Mutating a minibinder against a Mu transposase domain

The starting design was an 87-residue helical minibinder that lay with its second and third helices against the target, a Mu transposase domain-containing protein from Bacillaceae. The structures and binding effects described here were computed, not measured, and may be mistaken.

Target sequence: MGTVKPLFPTSRWESREVSKDCFISYLGNKYSVPFRFASQRVKIRVTLEQELEIYDELECIAQHPLISEKAKMSMKAEHFEGIHSAKKRAEAKES

Starting binder: PSERELLEEIKRRIIKVLYEMEEEEKREIRKLEVDSEEILKDIDARFKLKRNLVRNAKSVDEAMMYAEVFLPKNPAIVESLRKLRNQ

Backbone model:
């Protein structure tokens, strides 16, 4: 059963600044981004499945269900975890 | 207690747990056989961010969302926060 679908193109790319708090804003809502991207610019698009995809160059760094309300937040716990620490341990073990 | 007082108490409790979690993460890193300075700075920065988000929460609902996202499922802590909310 379908409801009203958005008319926006699914492949439209937009640029956003990642806040110091690791969020981007889109259509009145905030979406978390991995901590390492704080204060950087990222690209975003909305898919046909109504997912907000966030990219750094060619890498999809985050994916959130698109929020239809306003003034809401979508957060992923893994965005606030230390990927740098995991990479450091892997590199040390390898060498 | 007023809604503001309730919010501040919830924040205080969340921030306390975040400090405890930070110390645990740092302890785990110090067990590694590598130069840990950059990793320890990363932990410090991430937990300062989490505490700042909690500190700046504007409502009990927002603070509870941070508790659910930042604190692993800990029934005792989450339940105590819910108890305060329902006073």
């Amino acid at each position: 059963m379908g409801t009203v679908k958005p008319l926006f193109p699914t492949s439209r790319w937009e640029s956003r600044e990642v806040s110091k708090d690791c969020f981007i804003s889109y259509l009145g809502n905030k979406y978390s981004v991995p901590f390492r991207f704080a204060s950087q610019r990222v690209k975003i698009r909305v898919t046909l499945e109504q997912e907000l995809e966030i990219y750094d160059e060619l890498e999809c760094i985050a994916q959130h269900p698109l929020i239809s309300e306003k003034a809401k937040m979508s957060m992923k716990a893994e965005h606030f975890e230390g990927i740098h620490s995991a990479k450091k341990r892997a590199e040390a073990k390898e060498s | 207690p007023s809604e503001r007082e309730l919010l501040e108490e919830i924040k205080r409790r969340i921030i306390k747990v975040l400090y405890e979690m930070e110390e645990e993460e740092k302890r785990e890193i110090r067990k590694l056989e590598v130069d840990s300075e950059e990793i320890l700075k990363d932990i410090d920065a991430r937990f300062k961010l989490k505490r700042n988000l909690v500190r700046n929460a504007k409502s009990v609902d927002e603070a509870m969302m941070y508790a659910e996202v930042f604190l692993p499922k800990n029934p005792a802590i989450v339940e105590s926060l819910r108890k305060l909310r329902n006073q």

The binder's second helix covered target Asp21, Phe23, Phe35 and Phe80 through Gly82, while its third met target Met73, Met75, Ala77 and Phe80. Each round mutated the best binder so far, the parent, which was replaced only when a variant surpassed it.

Round 1 tried E25R/E38I/K50F. Glu25 sat near the like-charged target Glu81, Glu38 had no steady partner, and Lys50 touched target Phe80 and formed a salt bridge with Glu81. The variant was predicted to fall far short of the parent. No reliable pose emerged, so the lost salt bridge was only one possible cause.

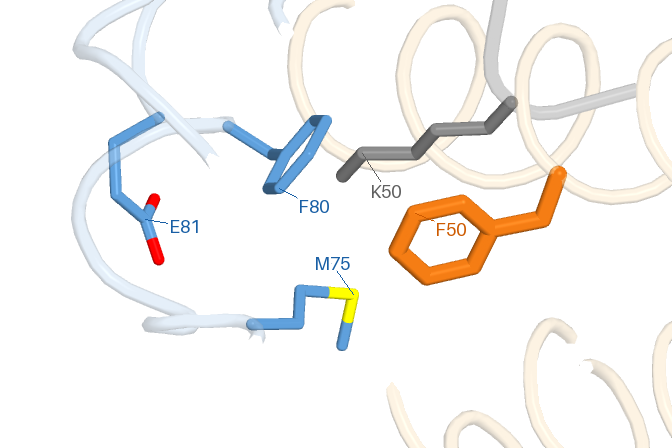
K50F near target Met75, Phe80 and Glu81, with the old side chain gray, the new one orange and target residues blue. Each close-up shows one of several predicted models, with close polar atoms joined by dashes; only those that persist from model to model count as bonds in the text.

Round 2 made L32E/D42E/L49I. Leu32 had no regular contact, Asp42 grazed target Phe35 and Gly82, and Leu49 rested on target Asp21, Phe35 and Phe80. Predicted affinity went up, and this variant became the parent. Glu32 stayed free, Glu42 settled against Phe35, and Ile49 traded Phe35 for target Cys22, while binder Leu53 gained Phe80. Glutamate's longer reach may have helped, though no mutation was isolated.

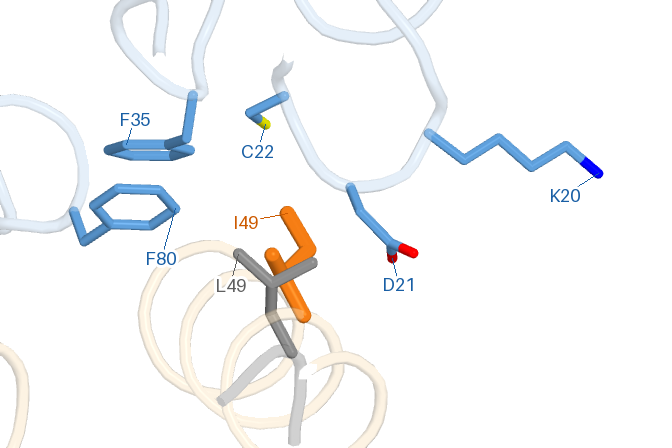
L49I beside target Asp21, Cys22, Phe35 and Phe80.

Round 3 tested E42R/R46K/L53V. Glu42 touched target Phe35, Arg46 spanned target Phe35 and Phe80 through Gly82, and Leu53 met target Asp21, Phe23 and Phe80. For this variant, computed affinity declined. Arg42 made only glancing contact, Lys46 formed a salt bridge with target Glu81 but lost Phe80 and Gly82, and Val53 kept only Asp21. Lost aromatic packing probably outweighed the new charge pair.

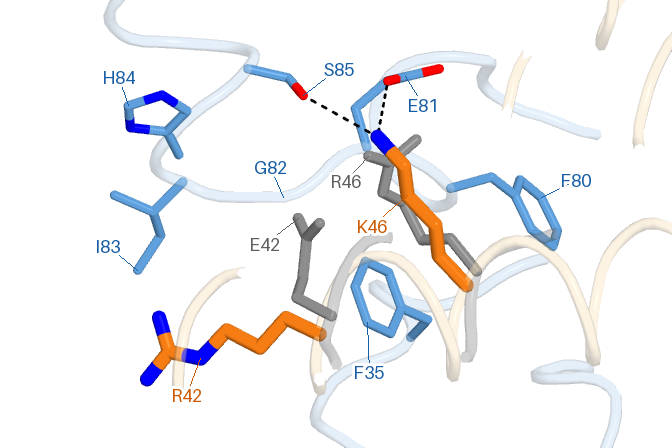
R46K and E42R near target Phe35, Phe80, Glu81 and Ile83.

Round 4 brought E42Q/L53N/Y66L. Glu42 lay on target Phe35, Leu53 on target Asp21, Phe23 and Phe80, and Tyr66 on target Met73 and Met75. Introducing these mutations sharply lowered predicted affinity. The pose was uncertain, but polar asparagine plausibly suited the aromatic patch poorly.

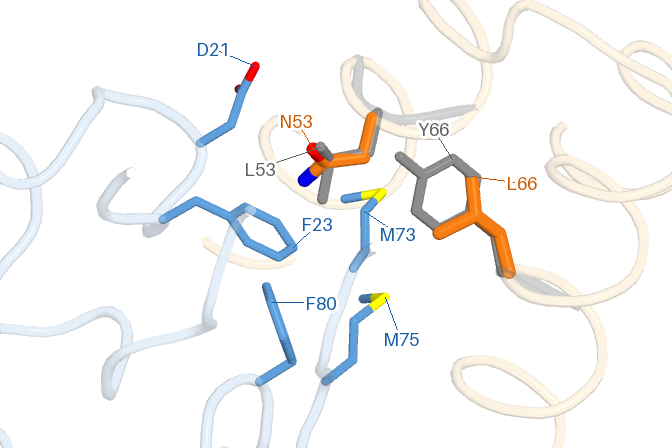
L53N and Y66L, overlaid on the parent's pose, near target Phe23, Met73, Met75 and Phe80.

Round 5 used E42K/L53Y, again replacing the glutamate on target Phe35 and the leucine beside target Phe23 and Phe80. The variant was modelled as a severely compromised binder. It could not be placed with confidence; tyrosine's bulk or the charge reversal may have been responsible.

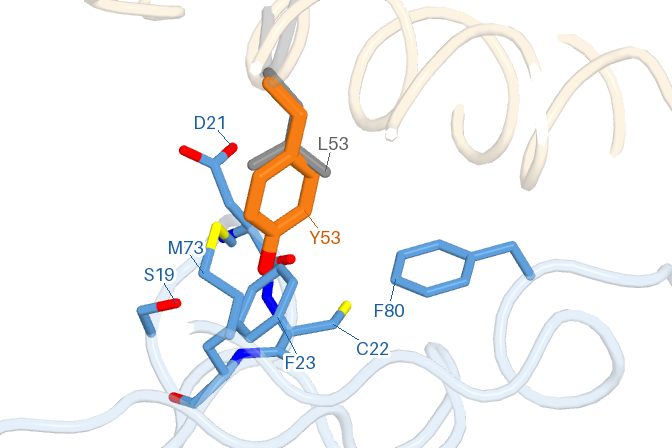
L53Y, overlaid on the parent's pose, near target Asp21, Phe23 and Phe80.

Round 6 assessed E42S/K50R, where Glu42 touched target Phe35 and Lys50 touched target Phe80. In the prediction, it greatly underperformed the parent. Arg50 kept Phe80 and hydrogen-bonded to its backbone, while Ser42 only brushed Phe35. Serine may have been too short, though the contacts hardly explained so large a drop.

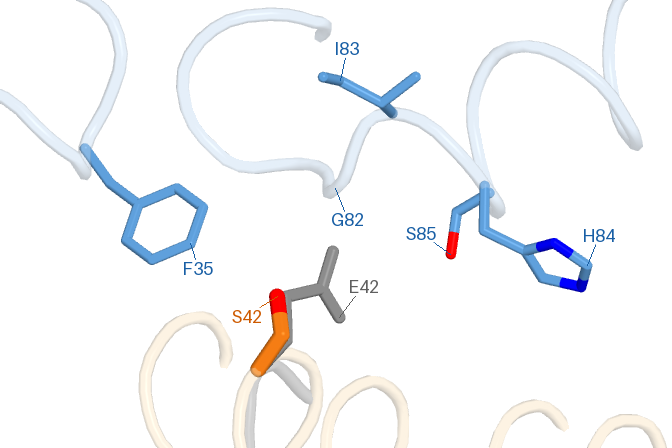
E42S near target Phe35, Gly82 and Ile83.

Round 7 tried I39V/Y66L/F70N. Ile39 touched target His84 and Lys88, Tyr66 target Met73 and Met75, and Phe70 target Met75 and Phe80. Predicted affinity went steeply down, with no dependable pose. Each mutation removed nonpolar surface, which may have loosened the fit.

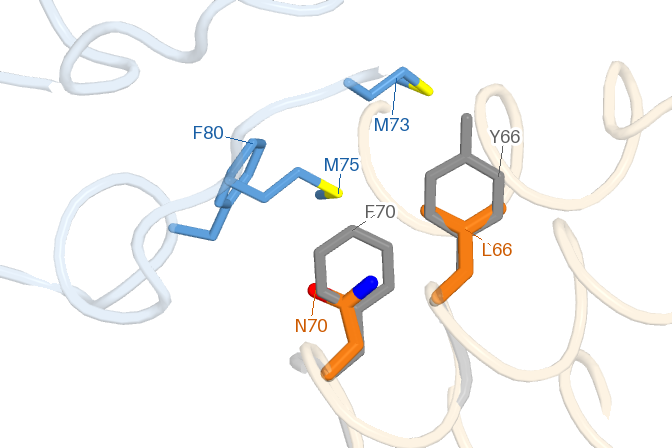
Y66L and F70N, overlaid on the parent's pose, near target Met73, Met75 and Phe80.

Round 8 made E42D/L53M/M65Q. Glu42 met target Phe35, Leu53 target Asp21, Phe23 and Phe80, and Met65 target Met73 and Met75. Modelled affinity declined. Met53 kept the leucine's partners and Gln65 hydrogen-bonded to the Met73 backbone, but Asp42 made only light contact, and binder Ile49 lost Asp21 and Phe80. The cost seemed to lie along the second helix.

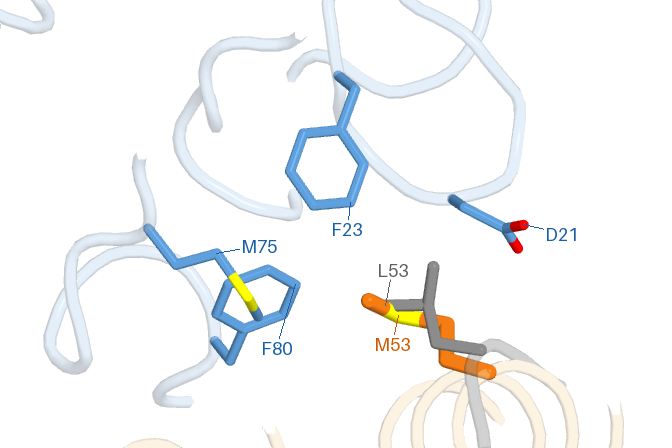
L53M beside target Asp21, Phe23 and Phe80.

Round 9 tested Y66R/F70A. Both original rings touched target Met75, with Tyr66 also on target Met73 and Phe70 on target Phe80. These mutations greatly reduced computed affinity. Arg66 retained both methionines, but Ala70 had no steady contact. Binder Val69 reached Phe80, yet probably could not fill the space left by the phenylalanine.

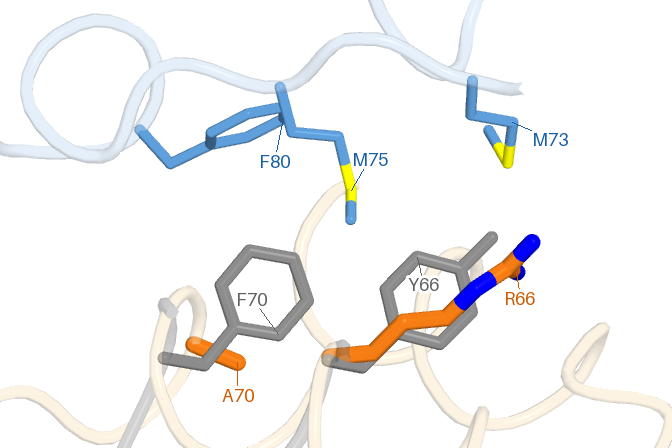
Y66R and F70A near target Met73, Met75 and Phe80.

Round 10 introduced R46Y/I49Q. Arg46 covered target Phe35 and Phe80 through Gly82, and Ile49 target Asp21, Cys22 and Phe80. The variant was predicted to be a much poorer binder. The pose shifted, Tyr46 kept only target Glu81, Gln49 kept only Phe80, and binder Glu42 left Phe35. Together, the original pair had probably seated this helix.

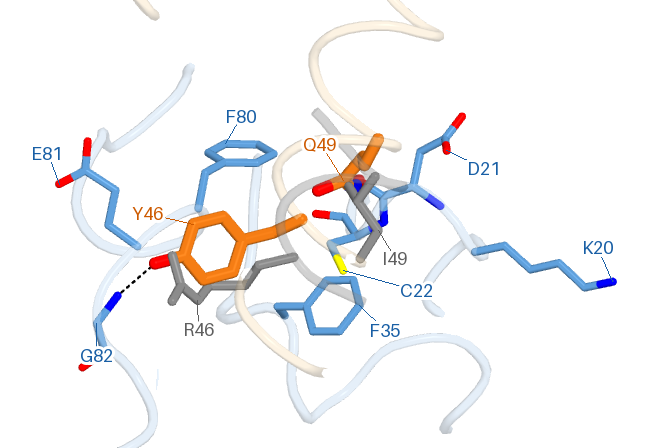
R46Y and I49Q near target Asp21, Cys22, Phe35, Phe80 and Glu81.

Round 11 assessed E33N/M65F/V69I. Glu33 had no steady partner, Met65 touched target Met73 and Met75, and Val69 target Met75 and Ala77. The computed result fell far below the parent. No convincing pose appeared; the bulkier side chains may have crowded Met75.

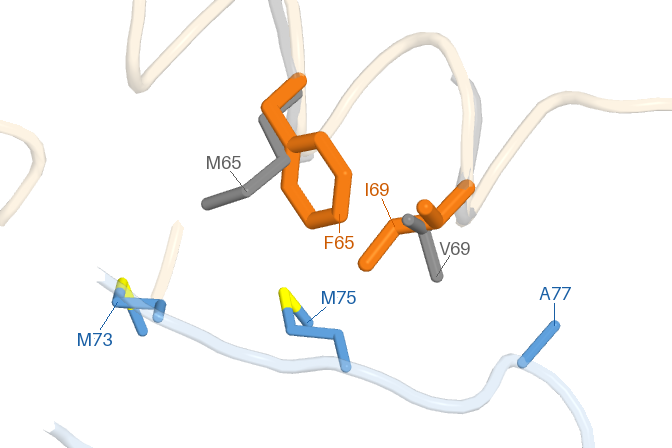
V69I and M65F, overlaid on the parent's pose, near target Met73, Met75 and Ala77.

Round 12 tried E42D/I49A, with Glu42 starting on target Phe35 and Ile49 on target Asp21, Cys22 and Phe80. Predicted affinity went down. Asp42 left Phe35 and hydrogen-bonded to the backbone of target Ile83. Ala49 touched Asp21 and Phe35, and binder Leu53 lost Phe80. The smaller residues apparently gave up more packing than the bond repaid.

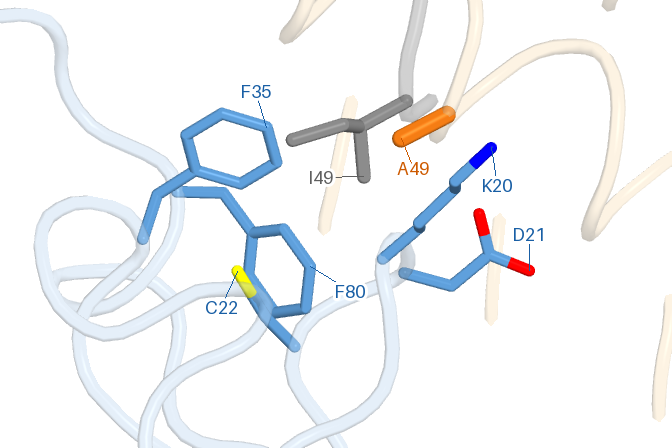
I49A beside target Asp21, Cys22, Phe35 and Phe80.

Round 13 made E42F/M65I, replacing side chains on target Phe35 and on target Met73 and Met75, respectively. Modelled affinity declined steeply, and the pose was unresolved. Added hydrophobicity may have been no substitute for the shape and flexibility of the originals.

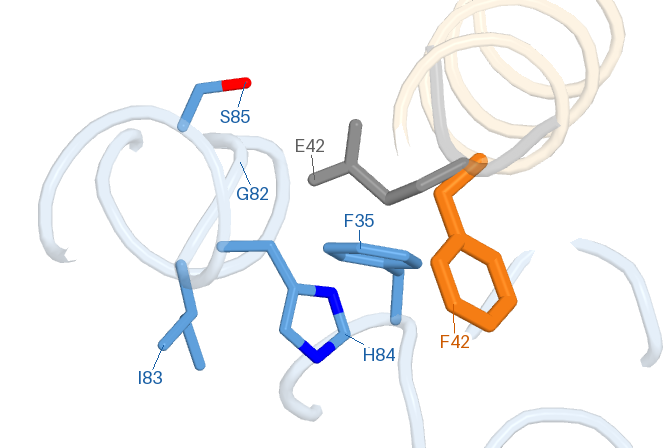
E42F, overlaid on the parent's pose, near target Phe35, Gly82 and Ile83.

Round 14 tested E42R/Y66H. Glu42 leaned on target Phe35, and Tyr66 on target Met73 and Met75. The pair lowered predicted affinity by a wide margin. Without a trustworthy pose, the effects of the reversed charge and the smaller ring remained unclear.

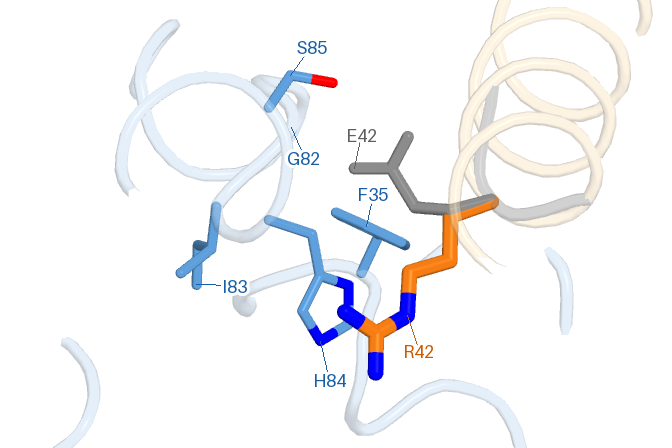
E42R, overlaid on the parent's pose, near target Phe35, Ile83 and His84.

Round 15 applied E42K/Y66Q to the same contacts with target Phe35, Met73 and Met75. This variant was modelled as a far weaker binder and had no settled pose. Every positive residue at binder position 42 had accompanied a loss, suggesting a poor match, though none was tested alone.

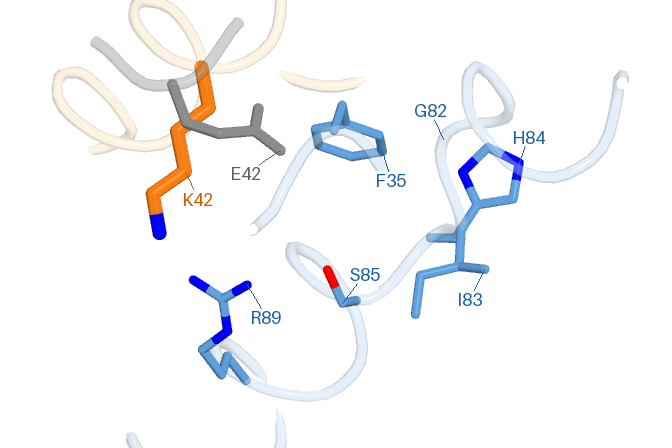
E42K near target Phe35, His84 and Arg89.

Round 16 assessed I43L/F70Y. Ile43 had no steady target contact, while Phe70 lay against target Met75 and Phe80. The variant was predicted to trail the parent badly, and its placement was uncertain. The added hydroxyl may have been costly to bury, or Leu43 may have disturbed the binder's own packing.

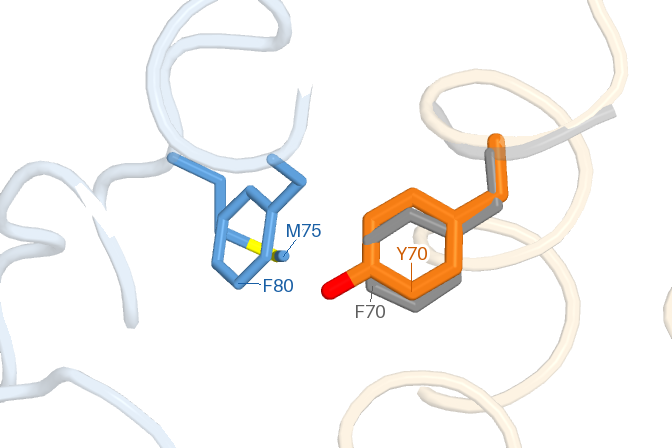
F70Y, overlaid on the parent's pose, near target Met75 and Phe80.

Round 17 tried K50M/M65Q. Lys50 touched target Phe80, and Met65 target Met73 and Met75. Predicted affinity went up, making this the new parent. Met50 stayed on Phe80, Gln65 touched Met73 and hydrogen-bonded to its backbone, and binder Glu42 gained target Ile83, although binder Ile49 lost Phe80. Methionine plausibly offered lysine's reach without a charge beside the ring. M65Q had also appeared in round 8, so its own contribution remained uncertain.

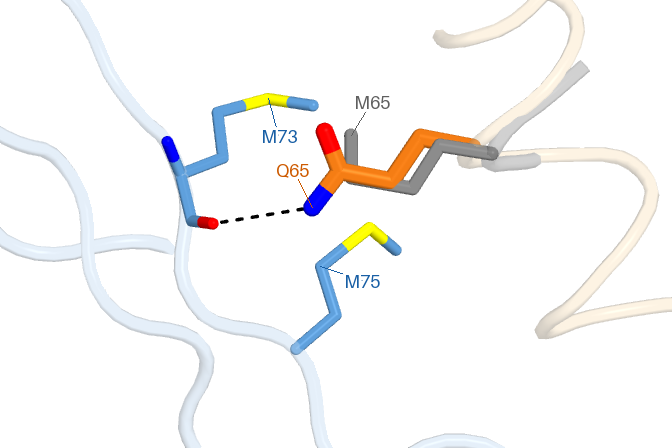
M65Q beside target Met73 and Met75.

Round 18 made V34P/Y66T. Val34 sat in a loop without a steady partner, and Tyr66 touched target Met73 and Met75. Computed affinity held about steady, and the parent was kept. Pro34 stayed free, Thr66 kept only Met75, and binder Gln65 gained Met75. The tyrosine ring thus seemed dispensable, at least in this parent.

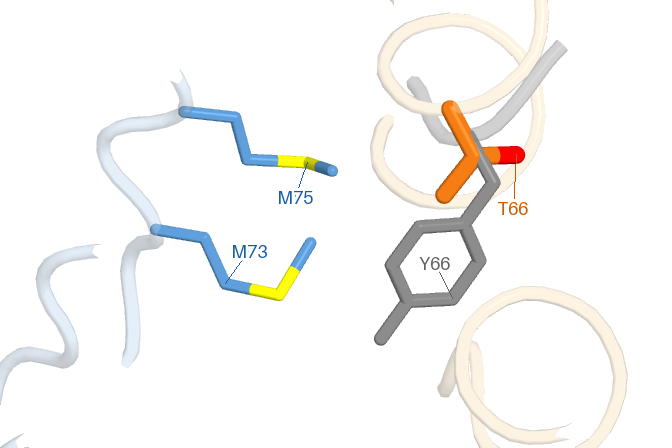
Y66T beside target Met73 and Met75.

Round 19 tested I29V/E42D/Y66R. Ile29 touched target His84, Glu42 lay on target Phe35 and Ile83 and hydrogen-bonded to the latter's backbone, and Tyr66 met target Met73 and Met75. These mutations lowered predicted affinity. Val29 and Asp42 kept their packing partners, but the hydrogen bond disappeared, and both Arg66 and binder Gln65 lost contact with the Met73 side of the patch. Either loss could have mattered.

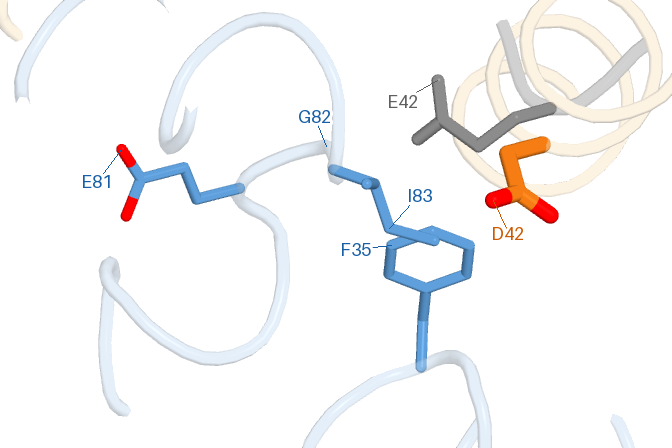
E42D near target Phe35, Gly82 and Ile83.

The best design was the round 17 variant, carrying L32E/D42E/L49I/K50M/M65Q. It had a confidently modelled interface and was predicted to bind far better than the start.

Final binder: PSERELLEEIKRRIIKVLYEMEEEEKREIRKEEVDSEEILKEIDARFKIMRNLVRNAKSVDEAMQYAEVFLPKNPAIVESLRKLRNQ

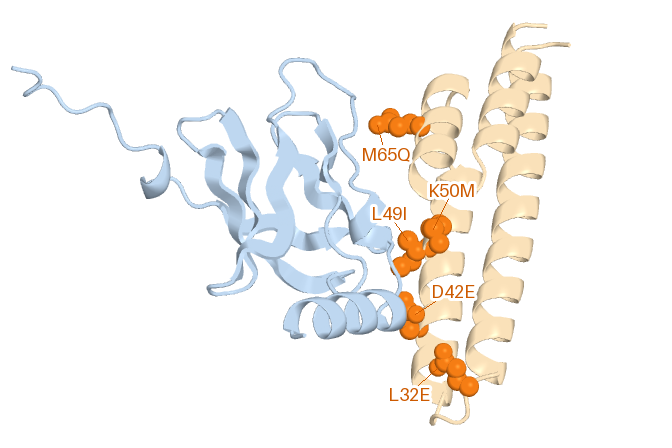
The final complex, with the target pale blue, the binder pale orange and side chains that differ from the start as orange spheres.

The predictions, all from combined mutations, favored close nonpolar packing around target Phe80, supplied by binder Met50, Leu53 and Phe70. They favored Arg46 stretched across target Phe35 and Phe80 through Gly82, bonding to the Phe80 backbone, and Ile49 against target Asp21 and Cys22. Binder position 42 did best with glutamate, long enough to touch target Phe35 while bonding to the Ile83 backbone. Nearby, binder Ile29, Glu32 and Ile39 met target His84.

On the third helix, the models favored glutamine at 65 for the target Met73 backbone, a compact valine at 69, and tyrosine or threonine at 66 against target Met75. They argued against shortened or positive side chains at 42, replacing Arg46, small or polar residues at 49, 53 and 70, and aromatic rings at 50, 53 and 65. A new polar bond was not expected to help when the surrounding packing was lost.